Scientist: What stands out on this target is an arginine at the end of a helix, with acidic residues close by and a greasy patch beside it. The target is a mycobacterial glutaredoxin, from a family of small redox proteins.

Target sequence: MITAMLYMQPGCIESVSAAAVLAEHRVPFLTQDVRTSEDAAVEVVDWYRTDRPDDVPATPVVVLLGGEVCFGAMQLHAHLSGLGEMTEAVAA

Starting binder sequence: MRRRARRSRIDIDELIELVEKWIERIEERAAASSDEASSELTMRQAGILDFLQFALEALRRRKRAQ

This is the structural model for those sequences.
């Protein structure tokens, strides 16, 4: 079951890192190439307008099933690491 | 699904203006440091410019379709 959408560009090192972070946390995901999908490109711009209007848009952007949007691999990693710790504590 | 697409929150004219402003910002930075800066940073900026120009064209097409 797919639970994440990774907006990325081929050749983008940080996009590769985000994919690795998702795989490391066993999050099934689909990818969208912002240079070939008009819908993906527009969505990334819109996410930046909404959440980070002072920053120039960039890839990667990861949208999780719960509605969380992570801008960049570092933010994604921090989010998944914190979420996994919280989920583990609740399950215990 | 027009209602789920957040029609009331998306203003195509707003997005176009923002993307145009972002493109101008990148082009100004490239011109100011065209001699050397970091070639890594320059390639990254070129990738962003590429995707933003693609997004701008997509938005302009959507605006004309309305």
């Amino acid at each position: 079951m797919i639970t994440a959408m990774l907006y990325m560009q081929p050749g983008c090192i940080e996009s590769v890192s985000a994919a690795a972070v998702l795989a490391e946390h066993r999050v099934p995901f689909l990818t969208q190439d912002v240079r070939t999908s008009e819908d993906a490109a527009v969505e990334v711009v819109d996410w930046y307008r909404t959440d980070r209007p002072d920053d120039v848009p960039a890839t990667p952007v990861v949208v999780l099933l719960g509605g969380e949007v992570c801008f960049g691999a570092m933010q994604l990693h921090a989010h998944l690491s914190g979420l996994g710790e919280m989920t583990e504590a609740v399950a215990a | 699904m027009r209602r789920r697409a957040r029609r009331s929150r998306i203003d195509i004219d707003e997005l176009i203006e923002l993307v145009e402003k972002w493109i101008e910002r990148i082009e100004e930075r490239a011109a100011a440091s065209s001699d050397e800066a970091s070639s890594e940073l320059t390639m990254r900026q070129a990738g962003i410019l590429d995707f933003l120009q693609f997004a701008l064209e997509a938005l302009r097409r959507r605006k004309r379709a309305q």

Scientist: That arginine is Arg49. How does the starting binder meet it?

Colleague: With helix 1, where Leu15 and Leu18 pack on it. Further along, Trp22 reaches the target's Val45, Val56 and Pro57. On helix 2, Phe51 and Phe54 cover the ground from Val34 to Val45, and Arg62 pairs with Asp39. Bear in mind that every structure and every verdict on binding here is a computer prediction; no laboratory measurement went into any of it.

Scientist: Then the first mutant, all on helix 2: Ile48→Thr + Ala55→Lys + Ala58→Leu + Arg62→Asn. In the baseline, Ile48 touches the target's Ala58, Ala55 touches Ala41, Ala58 touches Glu38, and Arg62 pairs with Asp39 and packs on Val42. Is it an improvement for binding the target?

Colleague: No, it's a large step backward by prediction, so the starting design stays the baseline. The model can't settle on how this mutant sits, which leaves no new contacts to read. One possible reason is that Asn62 has no charge to offer Asp39, but four edits came together and none can be singled out.

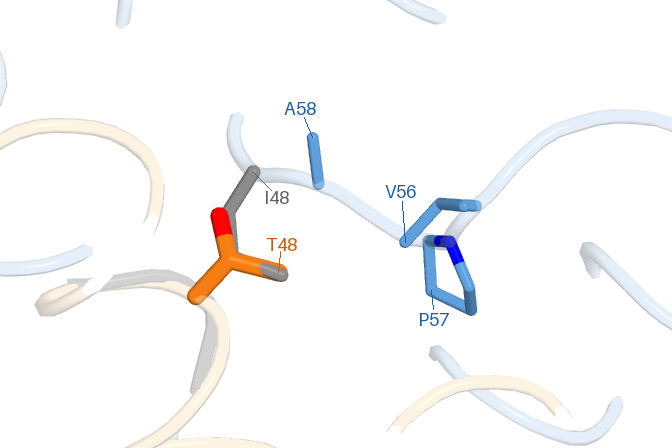
Ile48→Thr, laid onto the earlier design's pose, near the target's Val56, Pro57 and Ala58; old side chain gray, new one orange, target residues blue. Here and below, any dashes link polar atoms that lie close in one sampled model; the text goes by what most predictions agree on, which may be fewer bonds.

Scientist: Next, Leu18→Phe alone, on helix 1. Leu18 packs only on Arg49. Is predicted binding tightened or loosened?

Colleague: Tightened, by the look of the prediction, and Phe18 joins the baseline. It now packs on Val45, Tyr48, Arg49, Pro53 and Pro57. The likely reason is size: a flat aromatic ring covers more than leucine does. The binder also shifts, and a few contacts from Trp22, Ile26 and Ile48 are lost along the way.

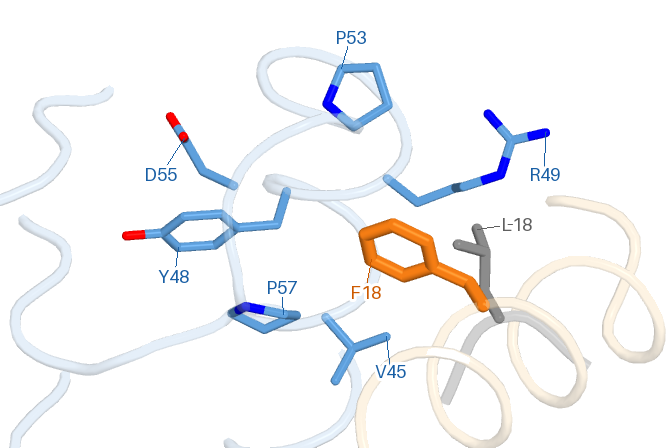
Leu18→Phe, with the target's Val45, Tyr48, Arg49, Pro53, Asp55 and Pro57.

Scientist: Now one edit on each helix: Leu15→Asn + Phe51→Trp. Leu15 packs on Val45, Asp46 and Arg49; Phe51 packs on Val34, Ala41, Val44, Val45 and Pro57. I only have budget for variants that improve predicted binding. Does this qualify?

Colleague: It qualifies; predicted binding goes up, and both edits are carried forward. Asn15 keeps its neighbours and adds hydrogen bonds to Asp46 and Arg49. Trp51 keeps all of Phe51's contacts and adds the target's Ala58. Polarity at 15 and a larger aromatic at 51 both plausibly help, though the pair was never split.

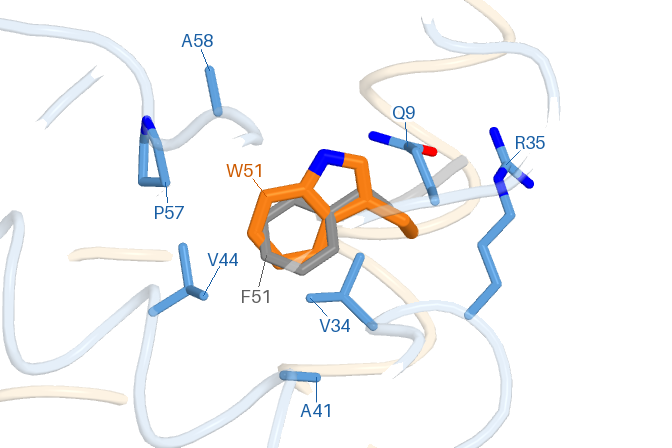
Phe51→Trp, with the target's Gln9, Val34, Arg35, Ala41, Val44, Pro57 and Ala58.

Scientist: Gly47→Glu, early in helix 2. Gly47 gives the target's Arg35 a hydrogen bond from its backbone. Does the edit improve, impair or maintain binding?

Colleague: It likely maintains it, so Gly47 stays. Glu47 makes the same backbone hydrogen bond, which a side-chain swap needn't disturb. Around it, Trp51 gains Gln9 and a hydrogen bond to the backbone of Val34, while Phe54 lets go of Val34 and Ala55 of Ala41. That looks like an even trade.

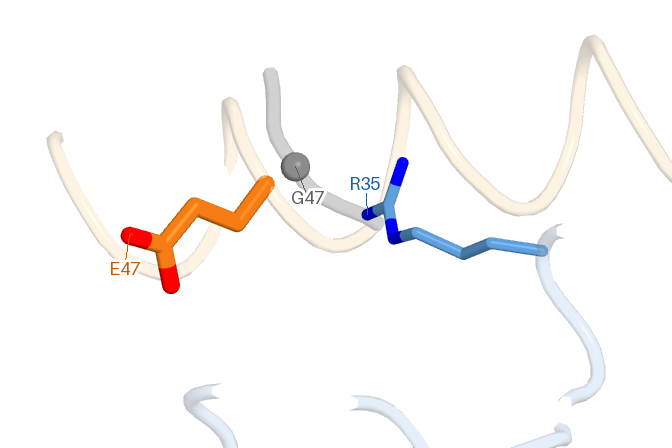
Gly47→Glu, with the target's Arg35.

Scientist: What happens to binding when the binder carries Leu59→Tyr? Leu59 is late in helix 2 and packs on Val42.

Colleague: Binding probably deteriorates, so Leu59 stays. The contacts don't explain it: Tyr59 still packs on Val42, adds Val45, and its side chain hydrogen-bonds to the backbone of Val42. The one visible loss is Asn15's packing on Asp46.

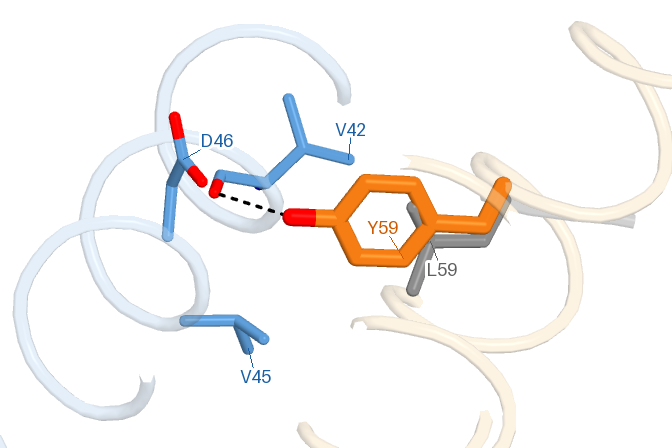
Leu59→Tyr, with the target's Val42, Val45 and Asp46.

Scientist: A broader mutant: Glu14→Gln + Phe18→Arg + Trp22→Tyr + Ala58→Glu. Glu14 pairs with Arg49, Phe18 packs around Arg49 and the prolines, Trp22 runs from Asp54 to Pro57, and Ala58 sits on Glu38. Is it an improvement over the baseline?

Colleague: No, it's predicted to be a big step backward, and the baseline is unchanged. The model finds no settled placement, so there are no new contacts to compare. Charge offers a plausible reason: Arg18 would bring a positive charge towards Arg49, and Glu58 a negative one towards Glu38. The edits can't be separated, though.

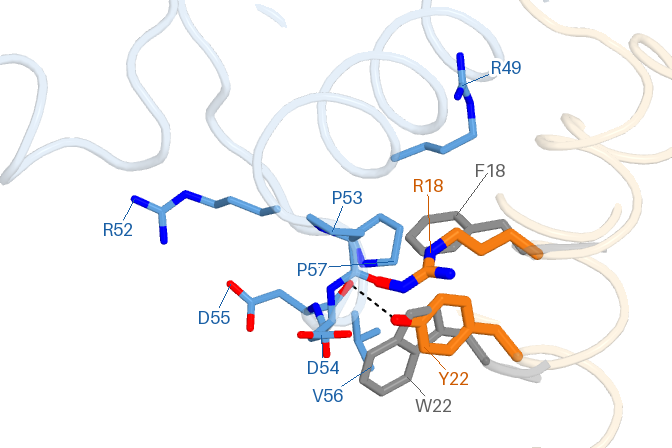
Phe18→Arg and Trp22→Tyr, with the target's Arg49, Arg52, Pro53, Asp54, Asp55, Val56 and Pro57.

Scientist: Then Glu14→Phe + Phe54→Leu + Ala55→Met + Arg61→Asn. Phe54 packs on Val34, Arg35, Thr36, Ser37, Glu38 and Ala41. Glu14 pairs with Arg49, Arg61 with Glu38, and Ala55 touches Ala41. Tightened or loosened?

Colleague: Loosened, and by a lot, in the prediction; nothing is carried forward. Leu54 keeps only Arg35, which suggests leucine is too small to fill the phenylalanine's place. Phe14 still packs on Arg49 but without a salt bridge, Asn61 holds Glu38 by a hydrogen bond instead of a charge pair, and Met55 adds Val45. Which edit costs most is unknown.

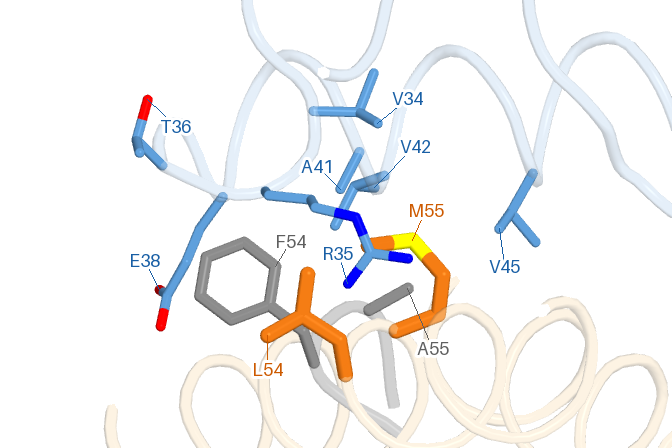
Phe54→Leu and Ala55→Met, with the target's Val34, Arg35, Thr36, Glu38, Ala41, Val42 and Val45.

Scientist: Phe18→Gln + Val19→Leu + Arg61→Val + Arg62→His. Val19 packs on Val45, and the two arginines pair with Glu38 and Asp39. Does this one qualify for a budget that only covers better predicted binding?

Colleague: It doesn't; predicted binding goes down. The baseline keeps all four of its residues. Gln18 holds only Arg49, Leu19 still packs on Val45, and Val61 and His62 have no steady contact with the target. Trp22 picks up Tyr48, Arg49 and a hydrogen bond to the backbone of Pro53, evidently not enough to compensate. Losing both charge pairs and the ring at 18 is the likely reason, taken as a group.

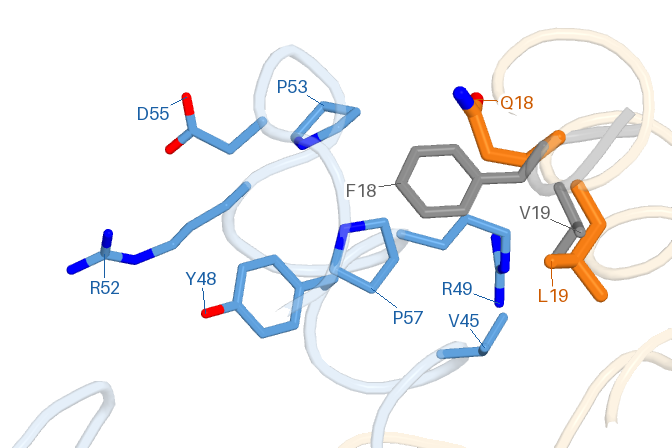
Phe18→Gln and Val19→Leu, with the target's Val45, Tyr48, Arg49, Arg52, Pro53, Asp55 and Pro57.

Scientist: Phe18→Leu + Phe54→Met puts flexible aliphatic side chains where the baseline has two rings, the first packed around Arg49 and the prolines, the second from Val34 to Ala41. Would you estimate better, worse or maintained binding?

Colleague: Likely impaired, and severely. Both phenylalanines stay. Leu18 touches only Arg49, and Met54 only Arg35 and Glu38. Asp11 gains a salt bridge with Arg49 but also lies near Asp46, a like charge. The lost aromatic coverage probably matters most, though the share of each position is unclear.

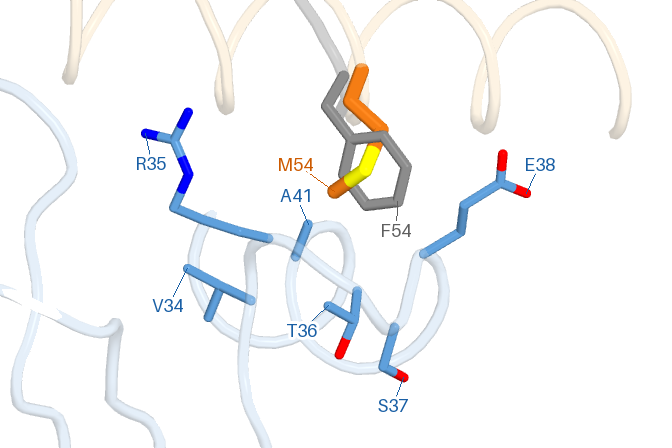
Phe54→Met, with the target's Val34, Arg35, Thr36, Ser37, Glu38 and Ala41.

Scientist: What happens to binding with Asn15→Asp + Leu52→Ala? Asn15 packs on Val45 and hydrogen-bonds to Asp46 and Arg49, and Leu52 packs on Pro57.

Colleague: Binding probably deteriorates, so neither edit is kept. Asp15 forms a salt bridge with Arg49, yet it sits close to Asp46, and two negative charges repel. Ala52 no longer reaches the target. Either change could be responsible; the likeliest reading is that asparagine suits a spot between opposite charges better.

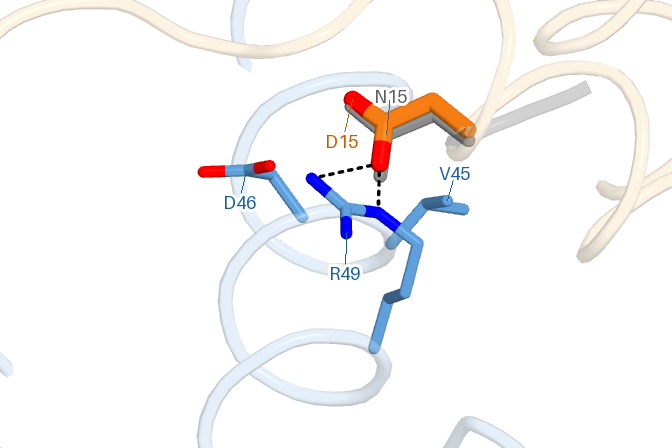
Asn15→Asp, with the target's Val45, Asp46 and Arg49.

Scientist: Glu14→Lys + Lys21→Met + Glu40→Pro + Ile48→Thr. Glu14 pairs with Arg49, Ile48 only grazes Val56, and Lys21 and Glu40 have no steady contact. Is it an improvement over the baseline?

Colleague: Yes, a predicted improvement, and all four edits join the baseline. The contacts don't explain it. Lys14 packs on Arg49 but gives up the salt bridge, Thr48 just grazes Val56 and Pro57, and Met21 and Pro40 still touch nothing steadily. Trp51 gains Gln9. The benefit may lie in the binder itself, but no mutant isolates it.

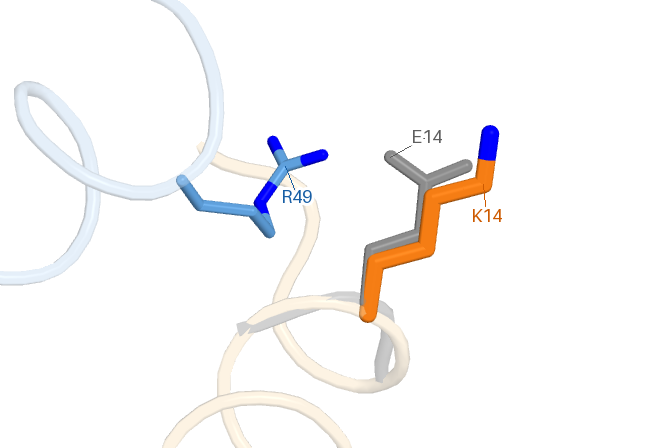
Glu14→Lys, with the target's Arg49.

Scientist: Val19→Ala alone, on helix 1. Val19 packs on Val45. Tightened or loosened?

Colleague: Seemingly neither, by prediction, so Val19 stays. Ala19 has no steady contact, and Trp51 loses Gln9. Valine's small contact probably contributes little here.

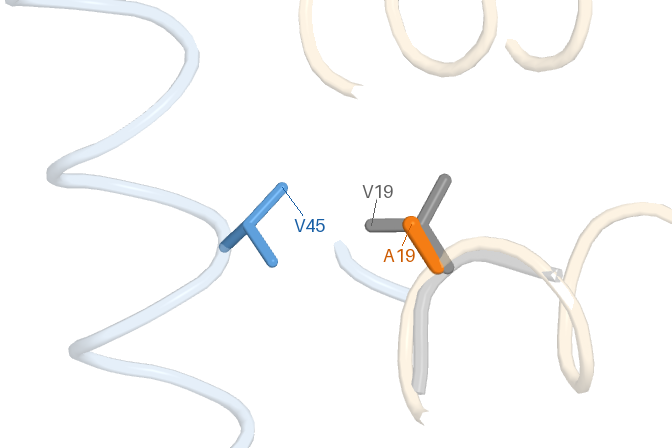
Val19→Ala, with the target's Val45.

Scientist: Arg7→Trp + Lys14→Asp + Ala58→Tyr + Arg61→His. Arg7 lies near Arg49, a like charge; Lys14 packs on Arg49, Ala58 on Glu38, and Arg61 pairs with Glu38. Worth funding if I only want better predicted binding?

Colleague: It isn't; predicted binding goes down, and the baseline holds. Trp7 packs on Val42 and Asp46, Asp14 forms a salt bridge with Arg49, and Tyr58 adds Val42 and a hydrogen bond to Asp39. On the other side, His61 loses Glu38 and Ile10 loses Val42 and Asp46. The missing charge pair may be part of the cost, but so many gains leave the result only partly explained.

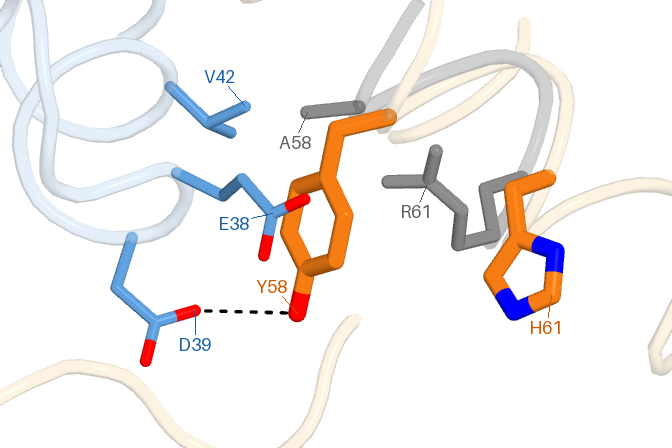
Ala58→Tyr and Arg61→His, with the target's Glu38, Asp39 and Val42.

Scientist: Met1→Asn + Arg6→Pro, in the leading loop. Met1 touches nothing steadily; Arg6 pairs with Asp46 and packs on Trp47. Improved, impaired or maintained?

Colleague: Likely maintained, so the baseline keeps its own residues. Neither Asn1 nor Pro6 has a steady contact. Losing Arg6's salt bridge without a predicted penalty suggests that this exposed charge pair adds little.

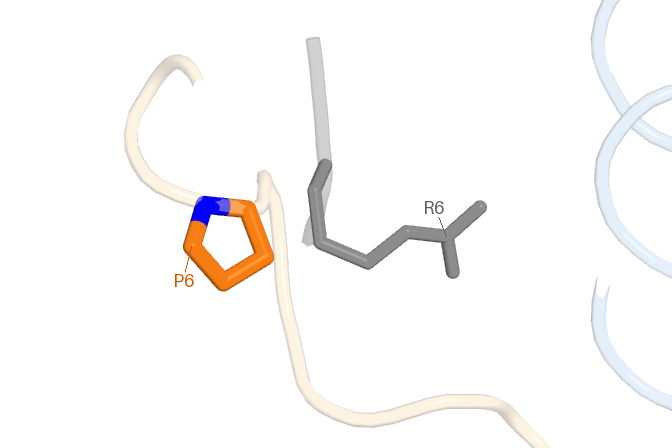
Arg6→Pro, with the old binder laid onto the new pose; no target residue is close enough to be drawn.

Scientist: Back to helix 2: Arg44→Lys + Leu52→Ile + Ala55→Arg + Leu59→Tyr. Arg44 pairs with the target's Glu14, Leu52 packs on Pro57, Ala55 on Ala41, and Leu59 on Val42. What happens to binding?

Colleague: Binding probably deteriorates, and none of the four is adopted. Lys44 keeps its salt bridge. Arg55 reaches Arg35, Thr36, Glu38 and Ala41, Tyr59 adds Glu38, and Ile52 swaps Pro57 for Val45. But the binder shifts, Trp51 loses Gln9 and Val34, and Asn15 loses its packing on Arg49. A bulky, charged residue in place of Ala55 may force that shift, though the edits aren't separable.

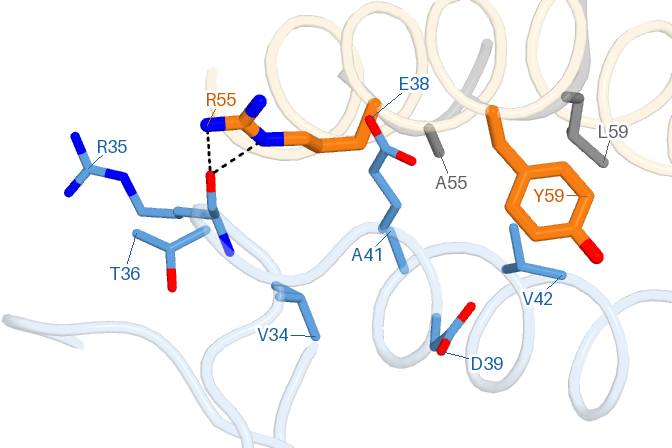
Ala55→Arg and Leu59→Tyr, with the target's Val34, Arg35, Thr36, Glu38, Asp39, Ala41 and Val42.

Scientist: Glu36→Ser, in the loop between the helices, with no steady contact to begin with. Is it an improvement?

Colleague: No, it's predicted to be on par, and Glu36 stays. Ser36 doesn't touch the target either, which probably explains the flat result.

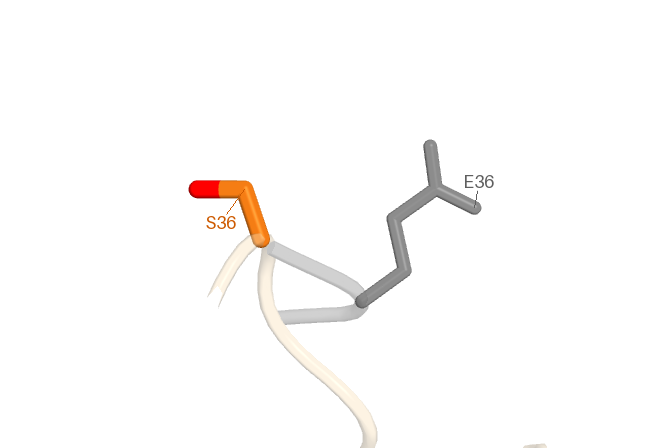
Glu36→Ser, with the old binder laid onto the new pose; no target residue is close enough to be drawn.

Scientist: Arg62→Lys, near the end of helix 2. Arg62 pairs with Asp39 and packs on Val42. Tightened or loosened?

Colleague: Seemingly neither, in the prediction, so Arg62 remains. Lys62 keeps both contacts, and since it carries the same positive charge, that fits.

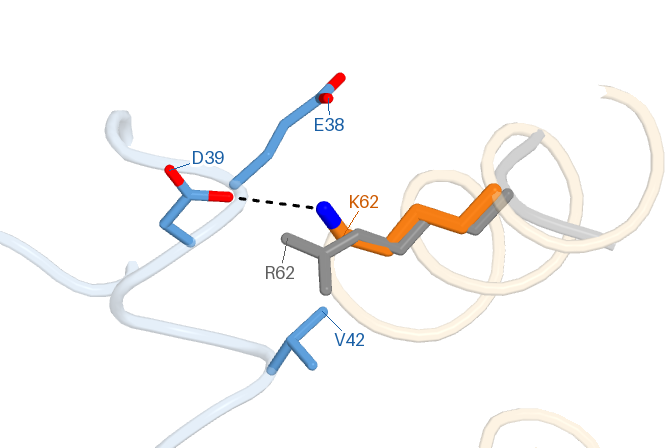
Arg62→Lys, with the target's Glu38, Asp39 and Val42.

Scientist: Arg7→Glu + Ala58→Leu. Arg7 is near Arg49, and Ala58 packs on Glu38. Does it qualify as better predicted binding?

Colleague: It doesn't; predicted binding goes down, and the baseline stands. Glu7 removes the like charge but makes no steady contact. Leu58 still packs on Glu38, while Trp51 loses Gln9 and Phe54 loses Val34 and Thr36. Leucine's extra bulk may be disturbing those neighbours, but Glu7 can't be ruled out.

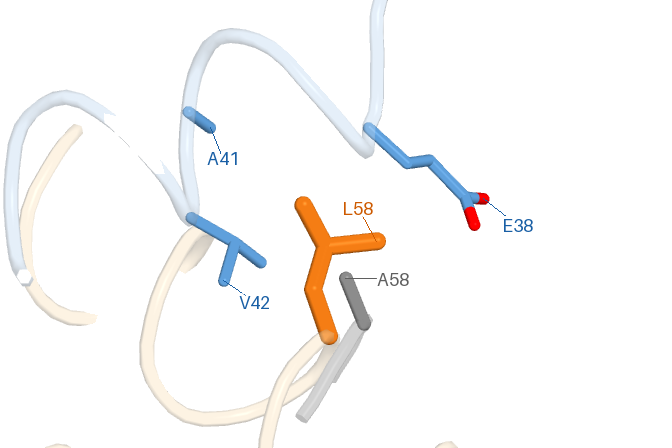
Ala58→Leu, with the target's Glu38, Ala41 and Val42.

Scientist: So which design is the overall best?

Colleague: The one carrying Glu14→Lys, Leu15→Asn, Leu18→Phe, Lys21→Met, Glu40→Pro, Ile48→Thr and Phe51→Trp. It is predicted to bind far better than the start, with a confidently modelled interface.

Final binder sequence: MRRRARRSRIDIDKNIEFVEMWIERIEERAAASSDEASSPLTMRQAGTLDWLQFALEALRRRKRAQ

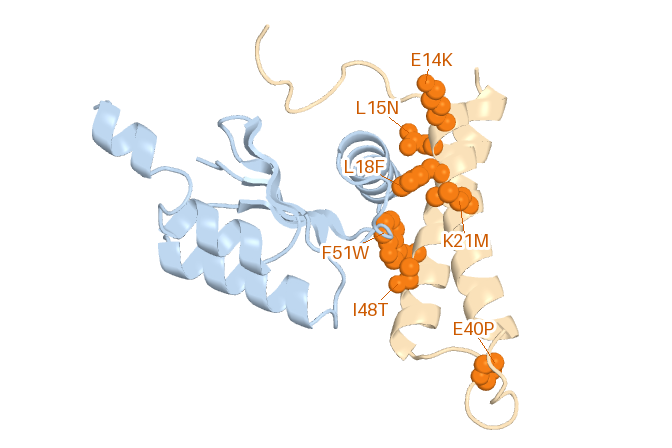
The whole final complex, target pale blue and binder pale orange, with the side chains that differ from the start as orange spheres.

Scientist: What does this target want from a binder, then?

Colleague: The predictions favor broad aromatics over its greasy patch. Phe18 has the clearest support: it helps alone, and mutants with Leu, Gln or Arg there all fall, though alongside other edits. Phe54 looks similar, with Leu and Met both in losing groups. Trp51 arrives in a winning pair, and Trp22 is best left alone, on thinner evidence.

Scientist: And the polar positions?

Colleague: Between Asp46 and Arg49, a neutral Asn15 looks better than Asp. Facing Glu38 and Asp39, positive charge is favored: Lys62 matches Arg62, while mutants lacking the charge at 61 or 62 all do worse, always in groups. Lys14 is accepted opposite Arg49, for reasons the contacts don't show.

Scientist: What should I avoid?

Colleague: Bulk or charge at Ala55 and Ala58, since every mutant that adds either is predicted to lose, though never as a single edit. Keep Leu59 rather than Tyr, and preferably Leu52. Don't count contacts as proof of gain: Tyr59 adds some and still falls. Val19, Arg6 and Glu36 tolerate change, so they look like poor places to seek tighter predicted binding.